# Antibody Fv designs against a Lentisphaerota acid phosphatase

The target was an acid phosphatase from Lentisphaerota, possibly one domain of it: MVTSTYAEPLNIYNAKQQVEAYYSSGGYEQAMNQVGEKAMDYLKSCKDTPGKLAIVFDIDETSLSNYPVELKMDFGFNPNIFNDFVMSEKGTVIKPSLALFDQAKAQNVAVFFISGRHENQREATVENLKSVGYYGWTQLILKPDDFKPSASMVDFKAPLRSKIEQDGYRIILNIGDQYSDLNGGYADKCFKYPNPFYYIP

The starting Fv, numbered sequentially along each chain, was: VH: DVQLQESGPGLVKPSQSLSLTCSVTGYSITRQYAWNWIRQFPGNKLEWMGYIDFNGIIDYNPSLKNRVSITRDTSKNQFFLKLNSVTAEDTARYYCTRLDRDSDYWGQGTLVTVSA VL: DIVMTQSQKFMSTSVGDRVSITCKASQNVYSLLAWYQQKPGQSPKLLIYSAKKRATGVPDRFTGSGSGTDFTLTINNMKSEDLADYFCQQDEILPLTFGAGTKLELK

Backbone model:
């Protein structure tokens, strides 16, 4: 919040303490569950929707929680520390997303993951997803290792959703934790999880 | 340590159902992993039939989904295969398996013959 | 369904030889490919996972190579106990699918 040109903005230390309290108090989990419930109600309302239906998930802070490494990085980003965590396969389940995943499969809705994780992280990502209960997704789409570094995540994810629709799917639900997971179209409805830990343009 | 063992009738008549049990020792089927049924035909062709995962969620091979049923009894640490409306083409050795990334566990397999 | 093709049904070899068994997937499976060995009267046994990595207890004379759609299992310094059927299997998408197998025989 900015009140004048001379007002000191919120101290980053205090903001980080509020983020930790949001997580530790159960507020984060409650907010995640509320989004998940709305997405679940919508998914169930689509049981008679015509077409070859699909749902799209992000992974980080949508399907898997990386909170221990977010703490270790002090809510900053260190690519080596984050990669070591990915390779450790210690991401934990985001329960409302697993519930959505299972319901989609029960309704014969195809499930796609589209993630900014890189191809060299594929094996670890597959094993982490399986270890927390995700089995039988339609496709796991990761970022090519040589993808242009300056491209926004919209420039990666929106064309992939377009490709899924070109393959004959109707994407009825897209869920992620960043607006860049959702913006750019090619989904009937979008749901955004809270993520106070980091921002991706 | 982890052992899987198939059991069930070795002979089934056409149009009837085949039912098999996998008994698991050394690891709880509710702790982790997907627990699979795989069959091997005369001539060695292998076919994945489906699994039940540690949460009880099931996926079937689409080629079999109208005929196959996989269930479990967590109190006995067992999971089951039922295949309906069998024909001679269902004659195979049936395995229960757990397929980890870097290791695998197979039962010894049980031969089921479909014959009048 | 992803079709896994092992074009060689039988291969004749001798002890000490280098043997290469091929497997082709009908679409990209990345590195999500396994090789299994099955000796007569036994269950299949995992040899190679993730295209190139040896399972626990597998001798280093077994090596896997390839990615995408084309994969090779190589046995260096072939031994008599390596006479078996060899199957590739993809783990990219359900249903899990296997190659038809390659039987390794003495000349």
């Amino acid at each position: 919040m900015v009140t004048s040109t001379y007002a000191e903005p919120l101290n980053i230390y205090n903001a980080k303490q509020q983020v930790e309290a949001y997580y530790s108090s159960g507020g984060y989990e409650q907010a995640m569950n509320q989004v998940g419930e709305k997405a679940m109600d919508y998914l169930k309302s689509c049981k008679d929707t015509p077409g070859k239906l699909a749902i799209v998930f992000d992974i980080d802070e949508t399907s898997l929680s990386n909170y221990p490494v977010e703490l270790k990085m002090d809510f900053g980003f260190n690519p080596n520390i984050f990669n070591d965590f990915v390779m450790s396969e210690k991401g934990t389940v985001i329960k409302p997303s697993l519930a959505l995943f299972d319901q989609a499969k029960a309704q014969n809705v195809a499930v796609f993951f589209i993630s900014g994780r890189h191809e060299n992280q594929r094996e670890a990502t597959v094993e982490n997803l399986k270890s927390v209960g995700y089995y039988g997704w339609t496709q796991l789409i990761l970022k090519p290792d040589d993808f242009k570094p300056s491209a926004s995540m919209v420039d990666f994810k929106a064309p992939l959703r377009s490709k899924i629709e070109q393959d004959g799917y109707r994407i009825i639900l897209n869920i992620g934790d960043q607006y860049s997971d959702l913006n750019g179209g090619y989904a009937d409805k979008c749901f955004k999880y809270p993520n106070p830990f980091y921002y991706i343009p | 340590d982890v052992q899987l063992q198939e059991s069930g009738p070795g002979l089934v008549k056409p149009s009837q159902s085949l039912s098999l049990t996998c008994s698991v020792t050394g690891y709880s089927i509710t702790r982790q992993y997907a627990w699979n049924w795989i069959r091997q035909f005369p001539g060695n062709k292998l076919e994945w039939m489906g699994y039940i995962d540690f949460n009880g969620i099931i996926d079937y091979n689409p080629s079999l989904k109208n005929r196959v049923s996989i269930t479990r009894d967590t109190s006995k640490n067992q999971f089951f295969l039922k295949l309906n409306s069998v024909t001679a083409e269902d004659t195979a050795r049936y395995y229960c398996t757990r397929l980890d990334r870097d290791s695998d566990y197979w039962g010894q397999g049980t031969l089921v013959t479909v014959s009048a | 369904d992803i079709v896994m093709t092992q074009s060689q049904k039988f291969m004749s070899t001798s002890v000490g030889d280098r043997v290469s068994i091929t497997c082709k997937a009908s679409q990209n499976v990345y590195s999500l490919l396994a090789w299994y060995q099955q000796k007569p009267g036994q269950s299949p046994k995992l040899l190679i996972y993730s295209a190139k990595k040896r399972a626990t207890g597998v001798p280093d004379r077994f090596t896997g190579s390839g990615s995408g759609t084309d994969f090779t299992l190589t046995i260096n310094n072939m031994k008599s106990e390596d006479l078996a059927d060899y199957f590739c299997q993809q783990d990219e998408i359900l249903p899990l699918t296997f190659g038809a197998g390659t039987k390794l025989e003495l000349k």

All structures and effects on binding described here came from a prediction model, not from experiments.

## CDR-H2, CDR-L2 and CDR-L3

The first design combined VH N55R (CDR-H2) with VL I93L (CDR-L3) and was predicted to bind more weakly than the starting Fv, which remained the reference. VH N55 had only grazed target L98 and G133. Arginine lay against both, hydrogen-bonded to the G133 backbone and formed a salt bridge with target D102, while VL 93 stayed peripheral near target T138. These added contacts did not explain the decline.

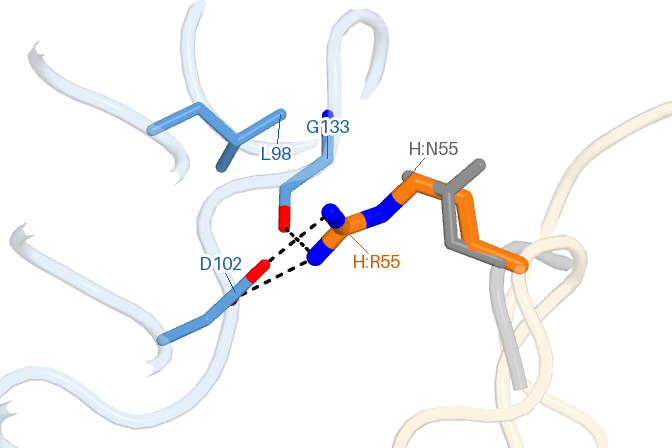
VH N55R with target L98, D102 and G133 (old side chain gray, new orange, target residues blue). The close-ups each come from a single predicted structure, whose polar contacts are dashed; the discussion ignores those that don't recur across predictions.

VH Y51W (CDR-H2) with VL K53R (CDR-L2) was predicted to be tolerated, without displacing the reference. Tryptophan rested against target Y135 as tyrosine had. Arginine lost the lysine's salt bridge to target E123, but a new bridge between VL E92 and target R122 may have compensated.

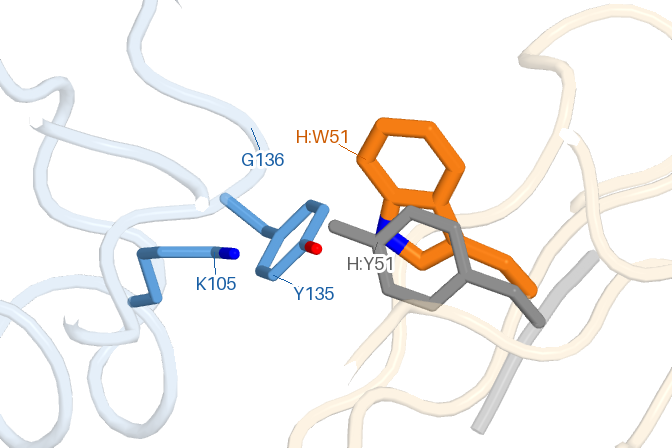
VH Y51W with target K105, Y135 and G136.

With VH I57F (CDR-H2) and VL D91E (CDR-L3), the modelled interaction became far weaker, and the pair was discarded. VH I57 had lain against target D102, and VL D91 had formed a salt bridge with target K130. Either larger side chain might have crowded its site, but the variant could not be placed reliably on the target.

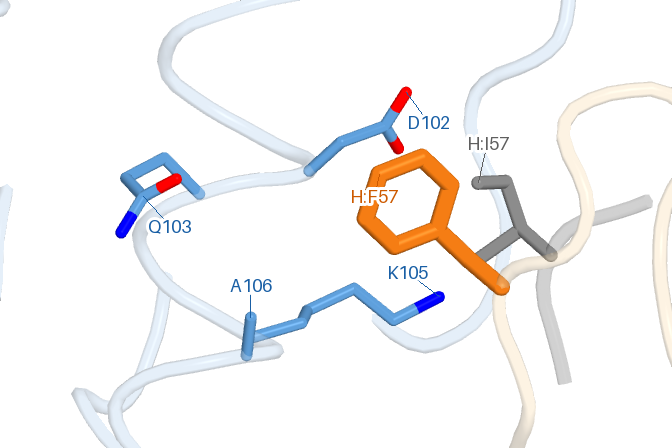
VH I57F with target D102, Q103, K105 and A106.

## CDR-L1 and CDR-H2

VL L32F (CDR-L1) was predicted to bind much more tightly and became the reference. Leucine had scarcely reached target R122, whereas phenylalanine covered R122, E123 and V126. Neighbouring VL S31 also gained a hydrogen bond to E123. The broad ring probably suited this helical surface, where valine and the aliphatic stems of charged residues offer nonpolar contact.

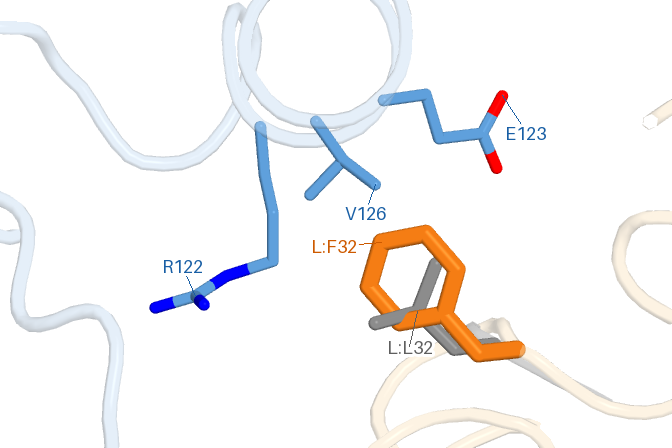
VL L32F with target R122, E123 and V126.

Pairing VH D59A (CDR-H2) with VL F32I was predicted to be highly damaging, so the reference stood. Alanine removed the carboxylate that had paired with target K105, and isoleucine removed the ring from target R122, E123 and V126. No dependable binding arrangement emerged, and either loss could have been responsible.

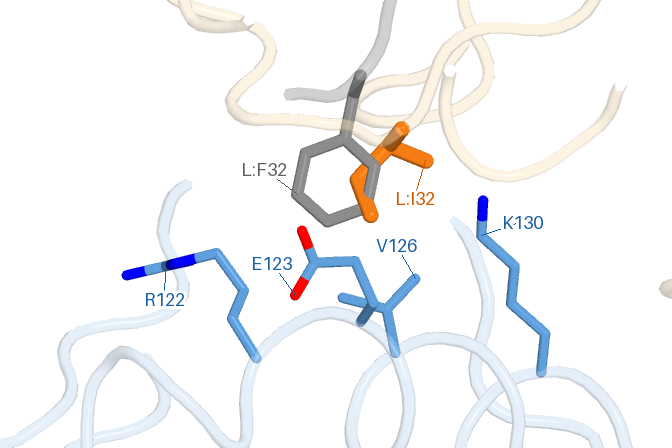
VL F32I with target R122, E123, V126 and K130.

A design carrying VH F54L and N55L in CDR-H2 was predicted to bind far more weakly and was dropped. VH F54 had packed against target G133 and Y135, with VH N55 making only marginal contact. Leucine may have covered that surface less well than a flat ring, although the complex was too uncertain to confirm this and neither mutation was tried alone.

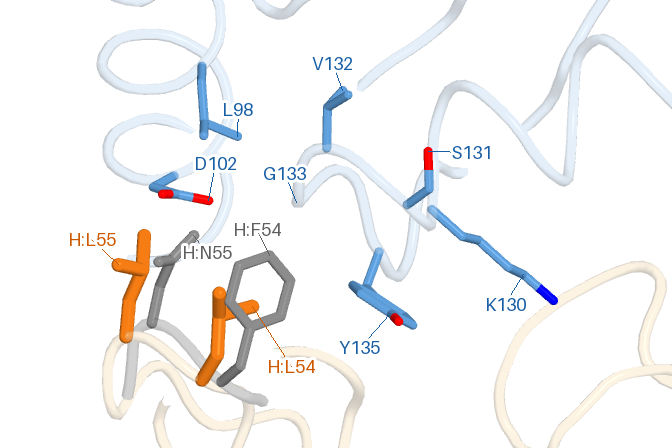
VH F54L and N55L, laid onto the reference pose, with target L98, D102, K130, S131, V132, G133 and Y135.

VH Y51P made the modelled interaction much weaker and was not kept. Proline still contacted target Y135, but VH D53 and F54 no longer did. VL L94 gained contact with Y135, and VL S50 replaced S31 in hydrogen bonding to target E123. Proline's small ring and constrained backbone may have disturbed how CDR-H2 sat around Y135.

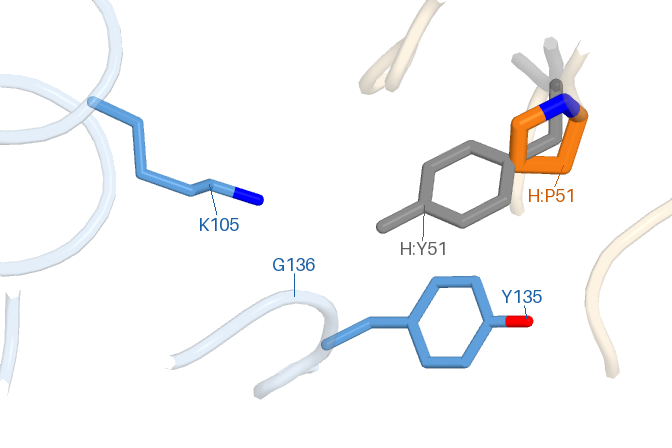
VH Y51P with target K105, Y135 and G136.

## CDR-H1 and CDR-L1

VH Y33F (CDR-H1) was predicted to be neutral, leaving the reference unchanged. Both rings only brushed target Y135, suggesting that the hydroxyl contributed little.

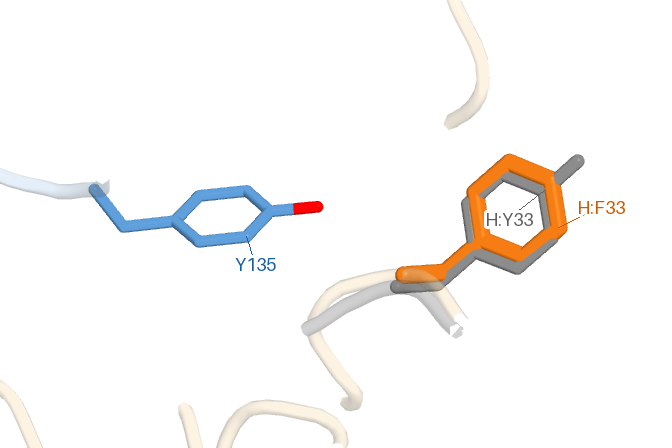
VH Y33F with target Y135.

For VL F32G, predicted binding was far weaker, and phenylalanine was retained. Glycine left no side chain to cover target R122, E123 and V126, and the model found no convincing complex. This single mutation supported the importance of that packing, though extra loop flexibility may also have mattered.

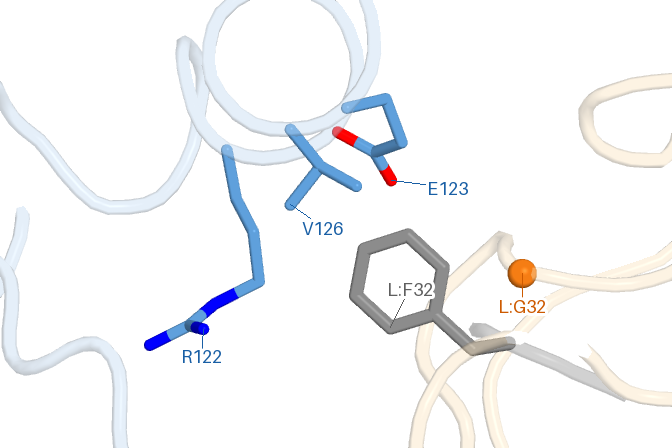
VL F32G with target R122, E123 and V126.

VL S31L together with F32Y was predicted to be severely damaging and was set aside. Leucine could not reproduce the serine's hydrogen bond to target E123, while tyrosine added a polar hydroxyl to the ring that had covered target R122, E123 and V126. Placement on the target became uncertain, and the two effects could not be separated.

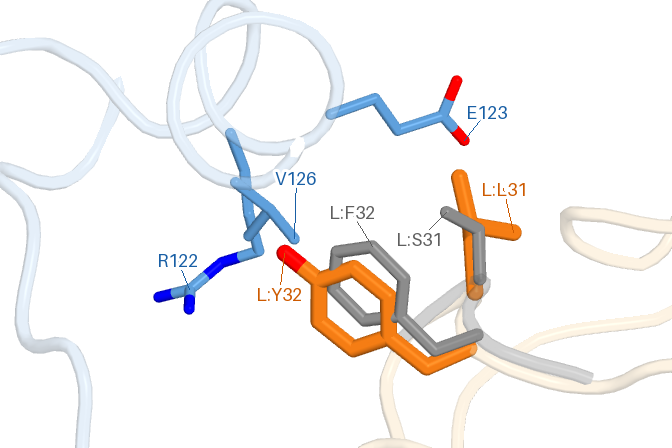
VL S31L and F32Y, laid onto the reference pose, with target R122, E123 and V126.

## The VH loops around target Y135

The combination of VH Q32R (CDR-H1) and D53T (CDR-H2) was predicted to be advantageous and became the reference. Glutamine had made only slight contact with target S131; arginine packed against it and formed a salt bridge with target E127. Threonine kept the aspartate's contact with target Y135. Nearby, VH N55 settled against target G133 and hydrogen-bonded to its backbone, while VH I57 reached target F101. Charge pairing and an uncharged neighbour for Y135 were both plausible contributors, but neither was isolated.

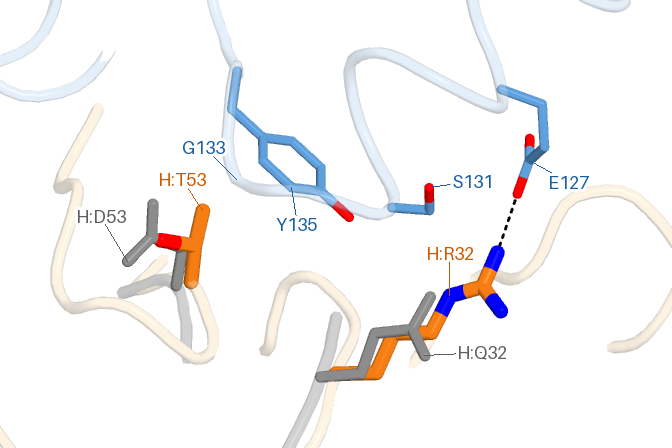
VH Q32R and D53T with target E127, S131, G133 and Y135.

Introducing VH T53V and I57V left the modelled interaction about the same, and the reference was kept. Valine 53 preserved contact with target Y135, but the shorter valine 57 largely withdrew from target F101, D102 and K105. VH F54 lost contact with Y135, and VH N55 lost its packing and hydrogen bond at target G133. These contacts therefore appeared dispensable in this design.

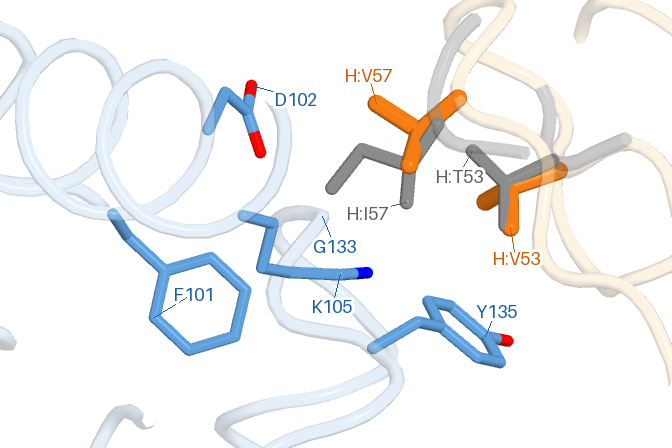
VH T53V and I57V with target F101, D102, K105, G133 and Y135.

VH A34G (CDR-H1) with D59Q was predicted to bind much more weakly and was not carried forward. Glycine gave up most of the alanine's contact with target Y135, and neutral glutamine merely skimmed target K105 where aspartate had formed a salt bridge. The bridge from VH R32 to target E127 also disappeared. Lost packing and lost charge pairing could each have contributed.

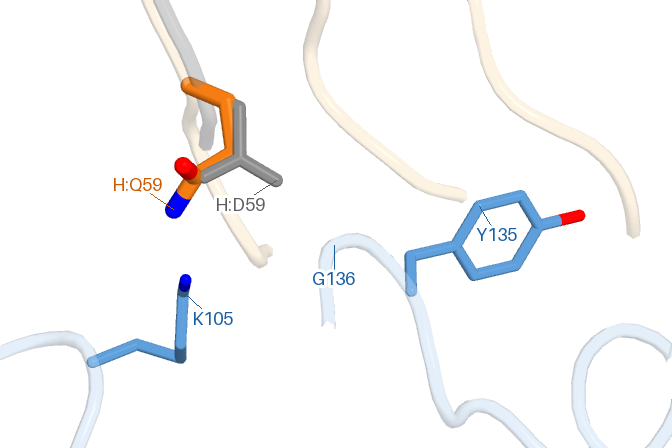
VH D59Q with target K105, Y135 and G136.

## Target G133, R122 and E123

With VH N55K and VL Y30Q (CDR-L1), the modelled interaction weakened, so the reference held. Lysine lay against target L98 and G133 but lacked the asparagine's hydrogen bond to the G133 backbone, and VH I57 lost target F101. Glutamine kept the tyrosine's contact with target R122. Similar VH contacts had been lost harmlessly in the double-valine design, so the cause remained unclear.

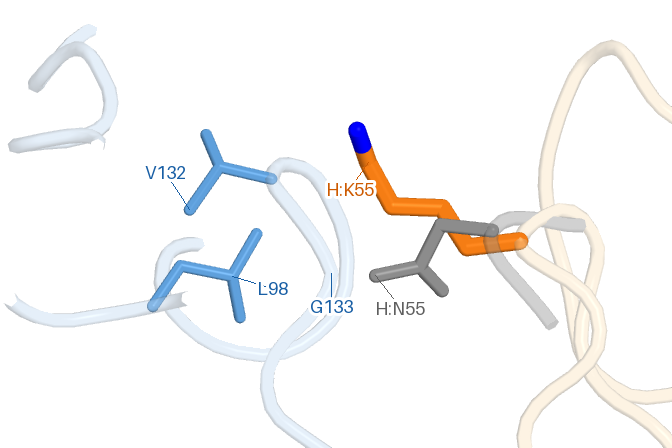
VH N55K with target L98, V132 and G133.

VL S31T was predicted to be tolerated but brought no gain and was not adopted. Threonine retained a hydroxyl and, with it, the hydrogen bond to target E123.

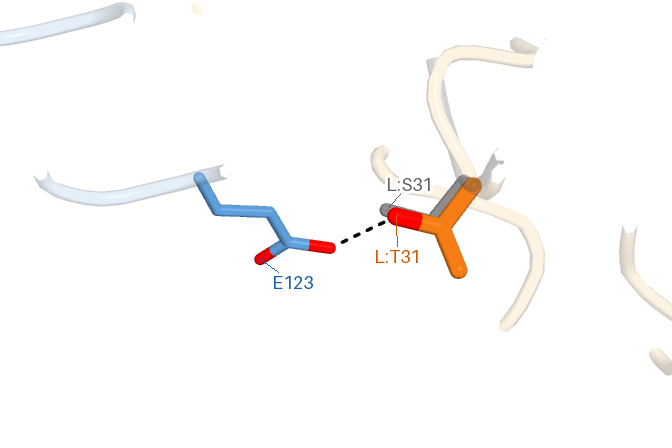
VL S31T with target E123.

## The interface as a whole

The best design carried VL L32F, VH Q32R and VH D53T. It had a confidently modelled interface and was predicted to bind far more tightly than the starting Fv.

Its sequence was: VH: DVQLQESGPGLVKPSQSLSLTCSVTGYSITRRYAWNWIRQFPGNKLEWMGYITFNGIIDYNPSLKNRVSITRDTSKNQFFLKLNSVTAEDTARYYCTRLDRDSDYWGQGTLVTVSA VL: DIVMTQSQKFMSTSVGDRVSITCKASQNVYSFLAWYQQKPGQSPKLLIYSAKKRATGVPDRFTGSGSGTDFTLTINNMKSEDLADYFCQQDEILPLTFGAGTKLELK

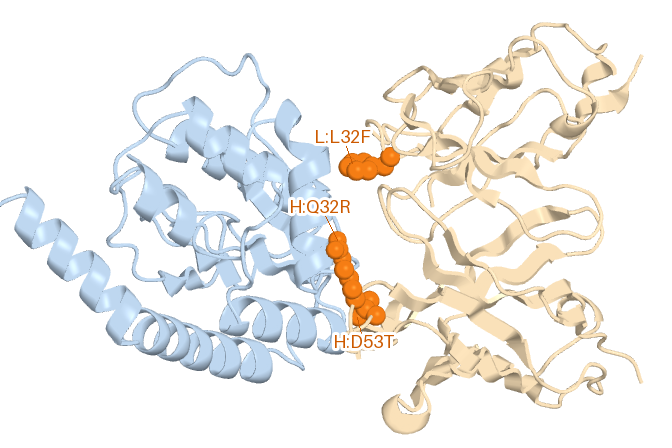
The final complex, with the target pale blue, the binder pale orange and side chains that differ from the start as orange spheres.

The predictions most clearly favored phenylalanine at VL 32, covering target R122, E123 and V126, beside serine or threonine at VL 31 to hydrogen-bond with E123. Around target Y135 they favored alanine at VH 34, aromatic rings at VH 51 and 54, and threonine or valine at VH 53. The preferred design also matched the target's charges: VH R32 with E127, VH R101 (CDR-H3) with E89 and E127, VH D59 with K105, and VL K53 with E123.

The clearest substitutions to avoid were glycine at VL 32 and proline at VH 51, each predicted to be highly damaging alone. Evidence from paired mutations only, and thus less certain, argued against removing the charge at VH 59, replacing VH N55 with a larger residue, enlarging VH 57 or VL 91, and putting isoleucine or tyrosine at VL 32.